# Exploring a nanobody interface with a BrnT family toxin

The target was a bacterial toxin of the BrnT family, and the binder was a 119-residue nanobody. All the structures and binding effects described here were computed, not measured.

Target sequence: MNFEWDEAKNRANIKKHGVSCNEAATIFADKNILSLPDEEHSEAEERWVSVGISKTLKVLFVAHLSLTPQNGGTIRIFSARKAEPDEERDYAASAVTPENRTA

Starting nanobody: QVQLQESGGGLVQAGGSLRLSCAASGITISSKHMAWYRQTPGKQRERIAIIYSSGSTDYVDSVKGRFTISRDDAKNTMYLQMNSLIPEDTAVYYCNLYDLRRGSLRVFWGRGTQVTVSS

Computed backbone of the complex, before any changes:
């Protein structure tokens, strides 16, 4: 799975939300990720919202496209933020917190 | 204020059928995505079926061909038709609604309804 974003939007997102697109990309390794079509914003290409746990164990809300080029899928990230407390609680009710492993 | 109320659960013999309903109040389901989850004791909740605002549906493999999710936006209600039930379908079934607007997601859950499939 490949990821891309506009660097100016990434810098704006960090300033506005404190979340980088690089961290946002890590939610796509979450087996319990929730991905929903964002029909208000779906124009020429289908826009999606995904909610999942990042590598730093934060629940993130990520707006993106799903791009499926012939050599593999690419996800273009537009924005990302931390889930609000109520969104986080509702997401946790639908997913099992990954089992912590002591390595 | 927003409430999701499941009904239609109960005890049924293997091979039987049940139809679950989820009536929403305090919110209209049109333009919302909705799903059915189920949970057995000691396991994660599992999303088994989703119906998008477009009417498109998706299912996990274990229920494909046996379960049908549907919606009636005029009645503000979602359904799950469950056919050819097997004991492994025994679980609490939860209605779930996703309200995705302007980059914000609200998630609502029902209280659940028990389905028990006896062999």
């Amino acid at each position: 799975m490949n990821f891309e974003w506009d660097e100016a939007k990434n810098r704006a997102n960090i300033k506005k939300h404190g979340v980088s697109c690089n961290e946002a990309a890590t939610i796509f390794a979450d087996k319990n990720i929730l991905s929903l079509p964002d029909e208000e914003h779906s124009e020429a290409e289908e826009r999606w919202v995904s909610v999942g746990i990042s590598k730093t164990l934060k629940v993130l809300f990520v707006a993106h496209l799903s791009l499926t080029p012939q050599n593999g899928g690419t996800i273009r990230i537009f924005s990302a933020r931390k889930a609000e407390p109520d969104e986080e609680r509702d997401y946790a009710a639908s997913a099992v917190t990954p089992e912590n492993r002591t390595a | 204020q927003v409430q999701l109320q499941e009904s239609g659960g109960g005890l049924v013999q293997a091979g039987g059928s049940l139809r679950l309903s989820c009536a929403a109040s305090g919110i209209t389901i049109s333009s919302k995505h909705m799903a059915w989850y189920r949970q057995t004791p000691g396991k994660q909740r599992e999303r088994i079926a989703i119906i998008y605002s477009s009417g498109s549906t998706d299912y996990v493999d274990s229920v494909k061909g046996r379960f049908t999710i549907s919606r009636d936006d005029a009645k503000n209600t979602m359904y799950l038709q469950m056919n050819s039930l097997i004991p492994e379908d025994t679980a609490v079934y939860y209605c779930n609604l996703y309200d995705l607007r302007r980059g914000s997601l609200r998630v609502f859950w029902g209280r659940g309804t028990q389905v028990t499939v006896s062999s």

Residues are numbered sequentially along each chain, without an antibody numbering scheme.

The starting nanobody was modelled with CDR3 spread across the toxin's strands and an adjacent helix. Its Y98 and L105 both lay against target L36, with Y98 also reaching L34, while its L100 rested on target D38, V49 and F61. The backbone of binder R102, G103 and L105 formed hydrogen bonds to target E40, R81 and E87, respectively, and binder V107 sat against target D90.

Outside CDR3, binder H33 and Y52 met target P37, H33 also bonding to its backbone, and binder S53 bonded to target E39. Framework residues Y37, Q44 and W109 covered the target around A93, S94 and V96.

Each round made replacements in the best design so far, called the reference, and was judged against it.

## Round 1: V107D

The V107D variant looked, in the prediction, like a far worse binder than the reference. The valine had rested against target D90, and with aspartate the complex could no longer be modelled reliably. Repulsion between neighboring carboxylates is the natural inference.

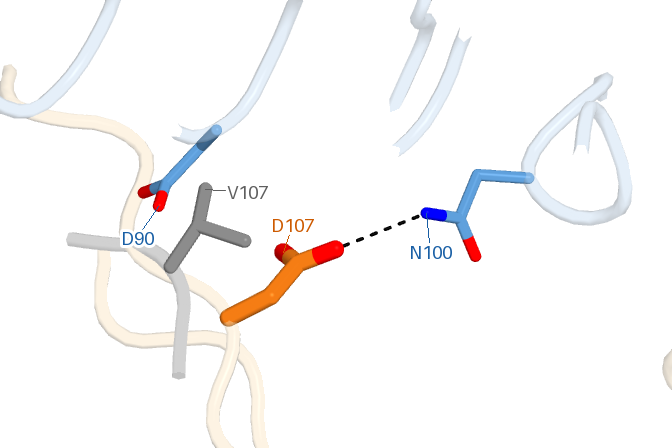
V107D is shown near target D90 and N100, with the old side chain gray, the new one orange and target residues blue. Each close-up shows one of several predicted models, with close polar atoms joined by dashes; the text goes by what most predictions agree on, which may be fewer bonds.

## Round 2: R101K

The predicted binding outcome for R101K, set against the reference, was a wash. Arginine and lysine both only grazed target E40. Keeping the charge at such a peripheral position apparently changed little, and R101 stayed.

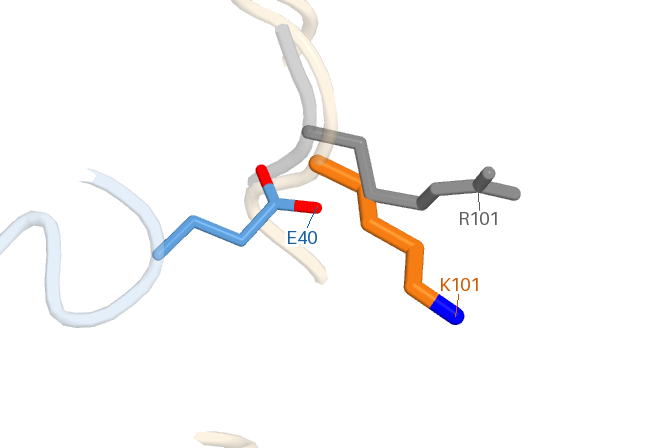
R101K is shown beside target E40.

## Round 3: Y52N

Following Y52N, predicted binding was greatly reduced. The tyrosine had lain against target P37, and the variant had no dependable binding mode. Aromatic rings pair well with proline, and a small polar amide probably could not supply that surface.

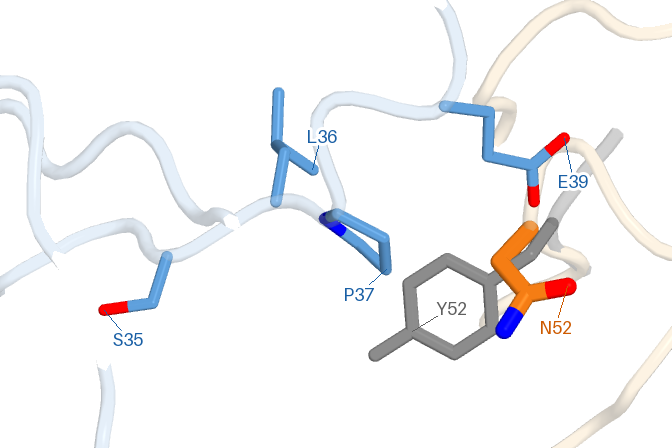
Y52N is overlaid on the earlier design's pose, near target S35, L36, P37 and E39.

## Round 4: L100W, L105F and V107I

Per the model, binding after L100W, L105F and V107I moved downward. The original side chains had fitted against target V49 and F61, L36, and D90, respectively. All three replacements added bulk, so crowding is plausible, but the uncertain placement of the variant left no way to single one out.

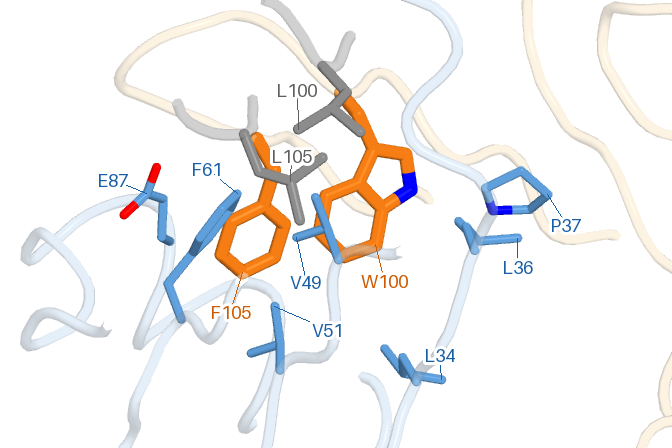
L100W and L105F are shown among target L34, L36, P37, V49, V51, F61 and E87.

## Round 5: Y98L, G103L and L105F

In comparison to the reference, the binder carrying Y98L, G103L and L105F showed a large loss of predicted affinity. No convincing complex emerged. The replacements altered two side chains over target L36 and the glycine that bonded to target R81. L105F had now appeared in two losses, though never alone.

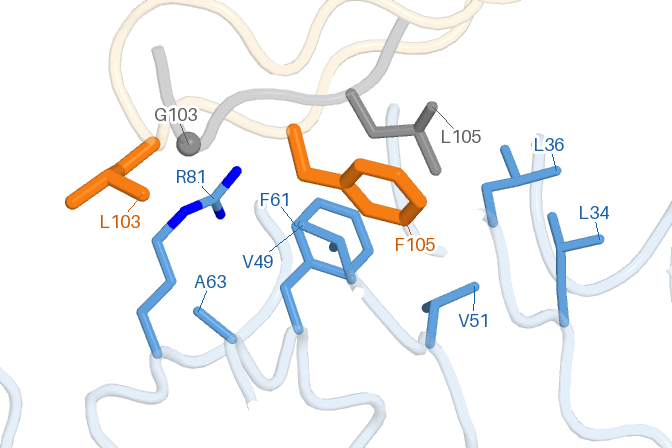
L105F and G103L are shown with target L34, L36, V49, V51, F61, A63 and R81.

## Round 6: Y98P

For the Y98P mutant, computed binding was diminished. Proline still met target L34 and L36, as tyrosine had. There were even new interactions: binder Q44 bonded to target N32, L105 reached target V51, and R106 formed a salt bridge with target D90. These contacts do not explain the loss, although proline's rigid backbone and missing amide hydrogen may have strained the base of CDR3.

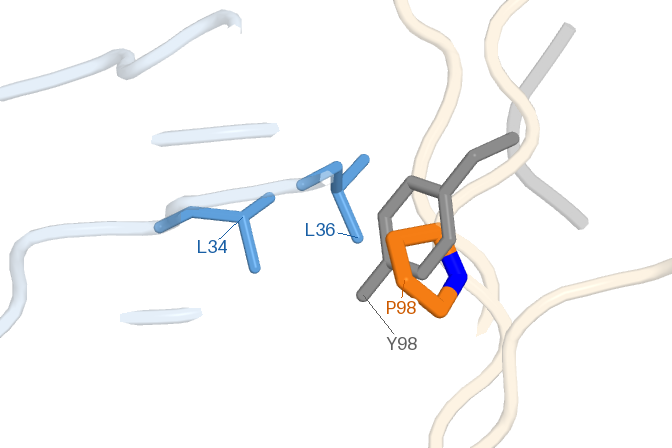
Y98P is shown against target L34 and L36.

## Round 7: Y52R, S54T and S104T

The variant with Y52R, S54T and S104T looked like a much worse binder in the model, which could not place it with confidence. Both serines had been marginal, S54 near target E39 and S104 near target F61, R81 and E87. Losing the ring over target P37 was the likeliest cause, given round 3, but it was not isolated here.

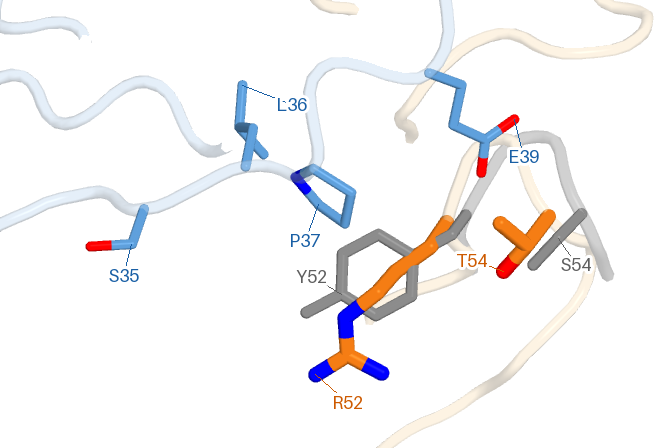
Y52R and S54T are overlaid on the earlier design's pose, beside target S35, L36, P37 and E39.

## Round 8: Y98M, R102G and V107R

The predicted outcome for Y98M, R102G and V107R was a large gain. Methionine kept the tyrosine's contacts with target L34 and L36. Arginine at 107 still lay against target D90, but also reached L34 and made a backbone hydrogen bond to D90. Glycine at 102 only brushed target E40, without the earlier backbone bond.

Flexible methionine may have molded better to the leucines, and arginine offered a long aliphatic stem and a positive charge near an acidic residue. The credit could not be divided, and all three were carried into the new reference.

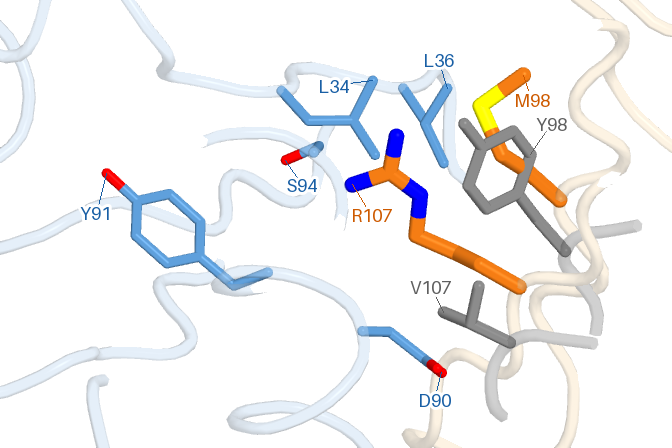
V107R and Y98M are shown with target L34, L36, D90, Y91 and S94.

## Round 9: H33K, S104G and R107K

Following H33K, S104G and R107K, predicted binding fell sharply, and the pose became unreliable. The histidine had both covered target L36 and P37 and bonded to the P37 backbone, a combination that flexible lysine might struggle to reproduce. The loss could also have involved the arginine over target L34 and D90, or a loop loosened by glycine at 104.

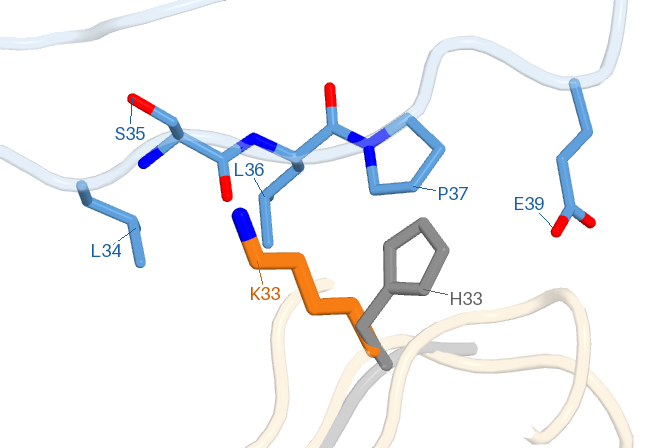
H33K is overlaid on the earlier design's pose, near target L34, S35, L36, P37 and E39.

## Round 10: I50R, S104R and L105V

Per the model, binding after I50R, S104R and L105V moved steeply downward, with no well-defined complex. Binder I50 had skimmed target L36, L105 had pressed against it, and S104 had been peripheral. Bringing a charge toward that greasy patch while shortening the leucine over it may have been responsible.

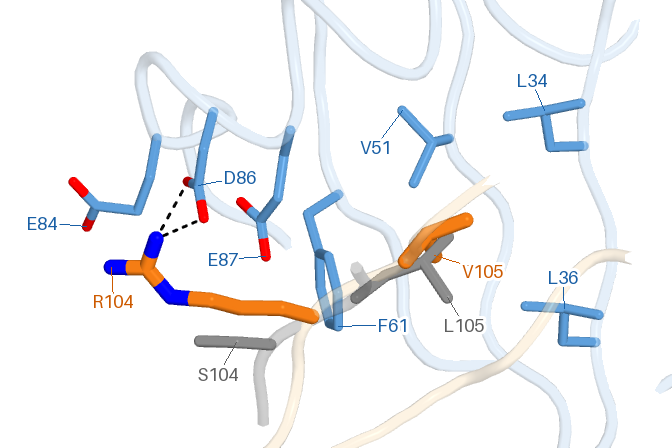
L105V and S104R are shown among target L34, L36, V51, F61, E84, D86 and E87.

## Round 11: S104L

Compared with the reference, the binder carrying S104L showed a gain in predicted affinity. Like serine, leucine made only glancing contact with target F61, R81, E84 and E87, so the contacts offer no clear explanation. It may have shielded the edge of the interface or favored the bound loop shape. S104L joined the reference.

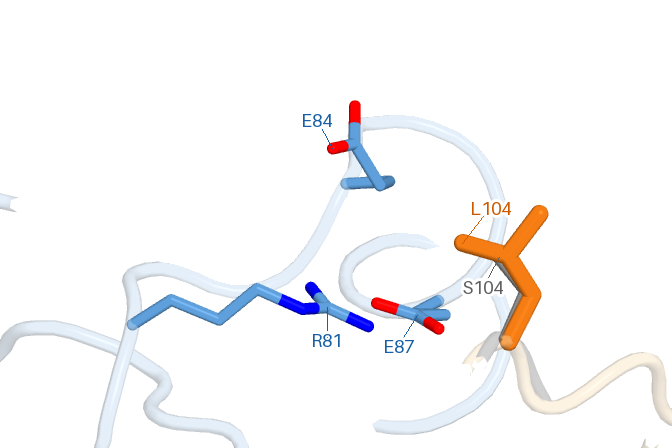
S104L is shown near target R81, E84 and E87.

## Round 12: S54I, G103I and R107K

For the mutant combining S54I, G103I and R107K, computed binding was severely diminished, and no trustworthy pose remained. Binder S54 had hardly engaged target E39, but G103 had bonded to target R81, and branched isoleucine would restrict its backbone. R107K again accompanied a loss, without being tested separately.

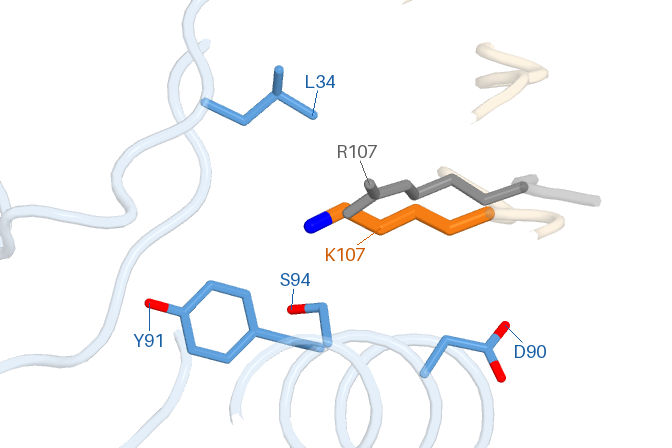
R107K is shown with target L34, D90, Y91 and S94.

## Round 13: S54N, L100I and G103Y

The variant with S54N, L100I and G103Y looked like a far weaker predicted binder. Position 54 stayed marginal at target E39. Isoleucine at 100 kept target D38 and V49 but traded F61 for L36. Tyrosine at 103 lost the backbone bond to target R81 and merely skirted F61 and A63. Either CDR3 replacement could have unseated this part of the loop.

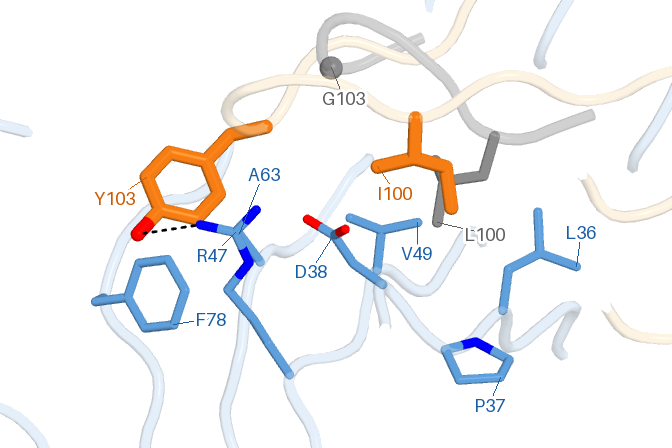
L100I and G103Y are shown among target L36, P37, D38, R47, V49, A63 and F78.

## Round 14: G102D, L105R and R107F

The predicted outcome for G102D, L105R and R107F was a heavy loss, with the binder's position left uncertain. In the current reference, the G102 backbone bonded to target E40, so aspartate would bring two acids together. L105R put a charge where leucine had covered target L36, and R107F removed one beside target D90. Any of these could have contributed.

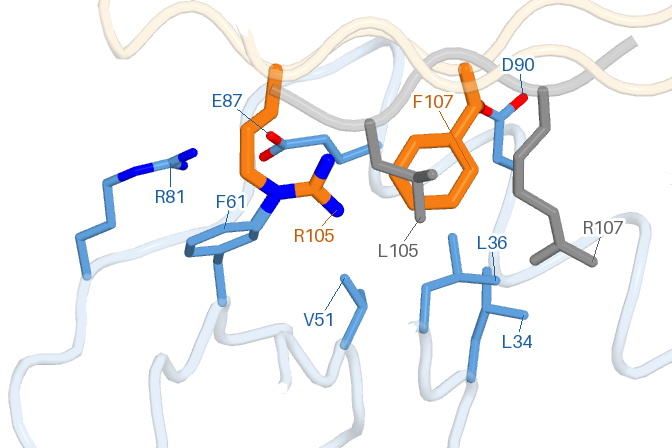
L105R and R107F are shown with target L34, L36, V51, F61, R81, E87 and D90.

## Round 15: Y52H, R106N and R107N

Following Y52H, R106N and R107N, predicted binding was much reduced, and no arrangement was convincing. Binder Y52 now lay against target W48 as well as P37, and histidine offered a smaller, more polar ring. Binder R106 had no consistent partner, but replacing it along with R107 removed positive charge near target D90 and probably sacrificed the reach to L34.

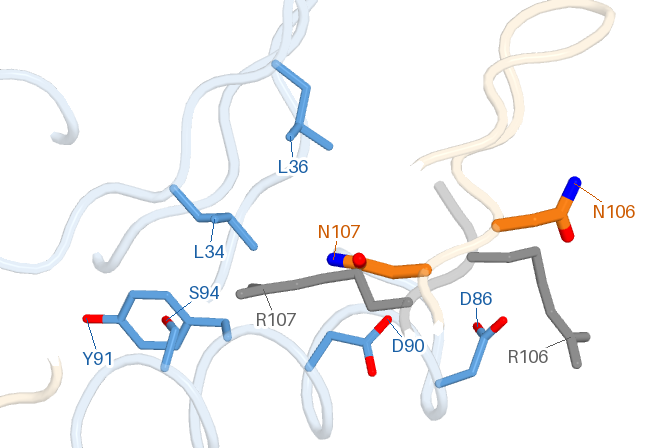
R107N and R106N are shown near target L34, L36, D86, D90, Y91 and S94.

## Round 16: I50M, R101K and G103D

Per the model, binding after I50M, R101K and G103D moved far downward. Methionine at 50 lightly touched target L34 as well as L36, lysine remained at the fringe of target E40, and aspartate kept the backbone bond to target R81. Binder S53, however, lost its bond to target E39. With R101K neutral earlier, I would suspect the acid introduced near target D38, though it was not isolated.

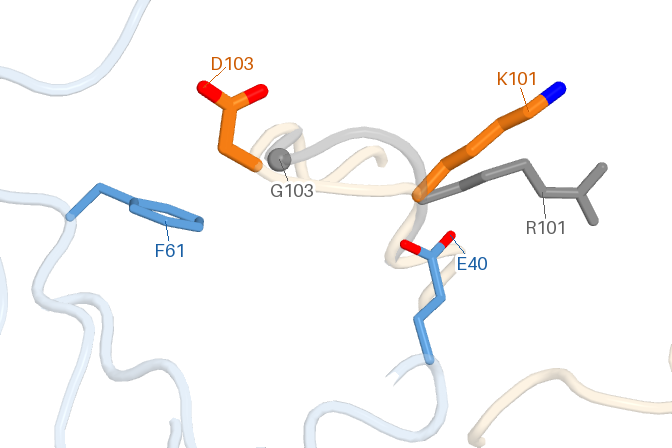
G103D and R101K are shown with target E40 and F61.

## Round 17: G103R

Relative to the reference, the binder carrying G103R showed a loss of predicted affinity. Arginine retained the backbone bond to target R81, formed a salt bridge with D38 and lay against H41 and F61, but it also approached the target's positive R47. That repulsion may have offset the new contacts. Since every variant that replaced G103 fared worse, the loop may simply need glycine's small size or flexibility.

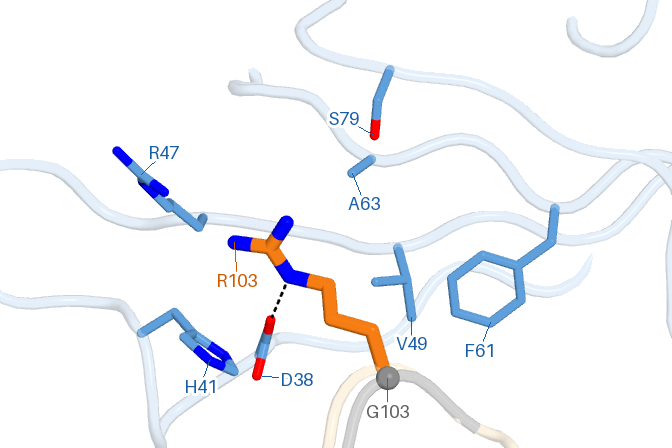
G103R is shown among target D38, H41, R47, V49, F61, A63 and S79.

## Round 18: I50L

For the I50L mutant, computed binding was essentially preserved. Isoleucine had only grazed target L36, and leucine made no lasting contact, suggesting that this light touch contributed little. I50 was retained.

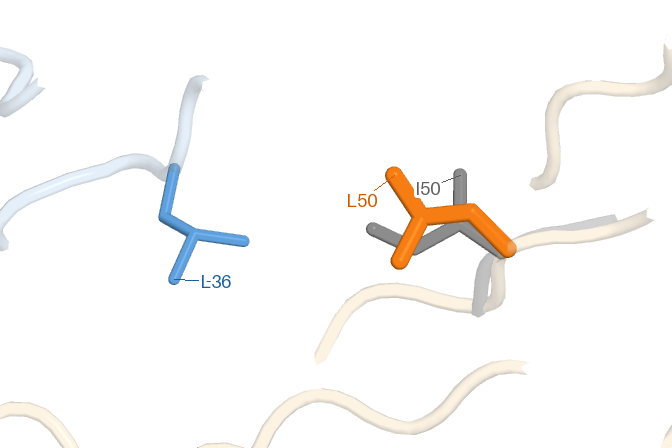
I50L is shown beside target L36.

## The resulting design

The best design was the reference from round 11, carrying Y98M, R102G, S104L and V107R. It was predicted to bind far better than the start, with a confidently modelled interface.

Final nanobody: QVQLQESGGGLVQAGGSLRLSCAASGITISSKHMAWYRQTPGKQRERIAIIYSSGSTDYVDSVKGRFTISRDDAKNTMYLQMNSLIPEDTAVYYCNLMDLRGGLLRRFWGRGTQVTVSS

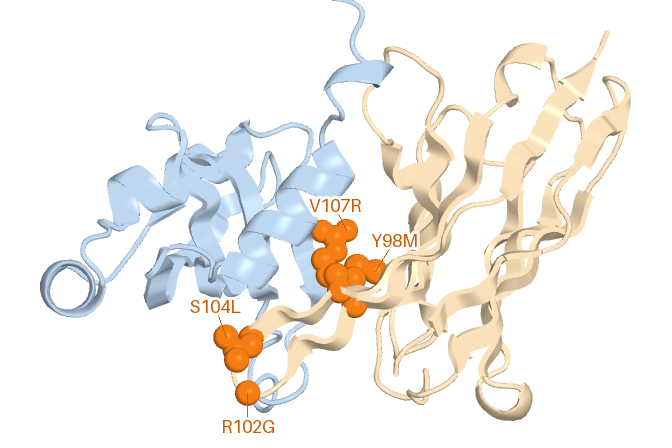
The whole final complex is shown with the target pale blue, the binder pale orange and the side chains that differ from the start as orange spheres.

## What this target wants from a binder

The predictions favor nonpolar cover for the target's strands: binder M98 over L34 and L36, L105 over L36, and L100 against V49 and F61. Variants that changed either leucine lost ground, though always alongside other replacements. Target P37 appears to want an aromatic partner, supplied by binder Y52, with H33 bonding to its backbone and S53 to target E39.

At the CDR3 tip, the favored design has glycines at 102 and 103, whose backbone bonds to target E40 and R81, followed by leucine at 104. Arginine at 107 suits the surface spanning target L34 and D90, though its benefit was seen only together with M98 and G102. Framework Y37, R45 and W109 against target S94, and Q44 at target N32, A95 and V96, complete the interface but were never varied.

The predictions argue most directly against an acid at binder position 107, a small polar residue at 52, proline at 98 and arginine at 103. Conservative replacements at 50 and 101 made little difference, and extra contacts alone did not ensure better predicted binding.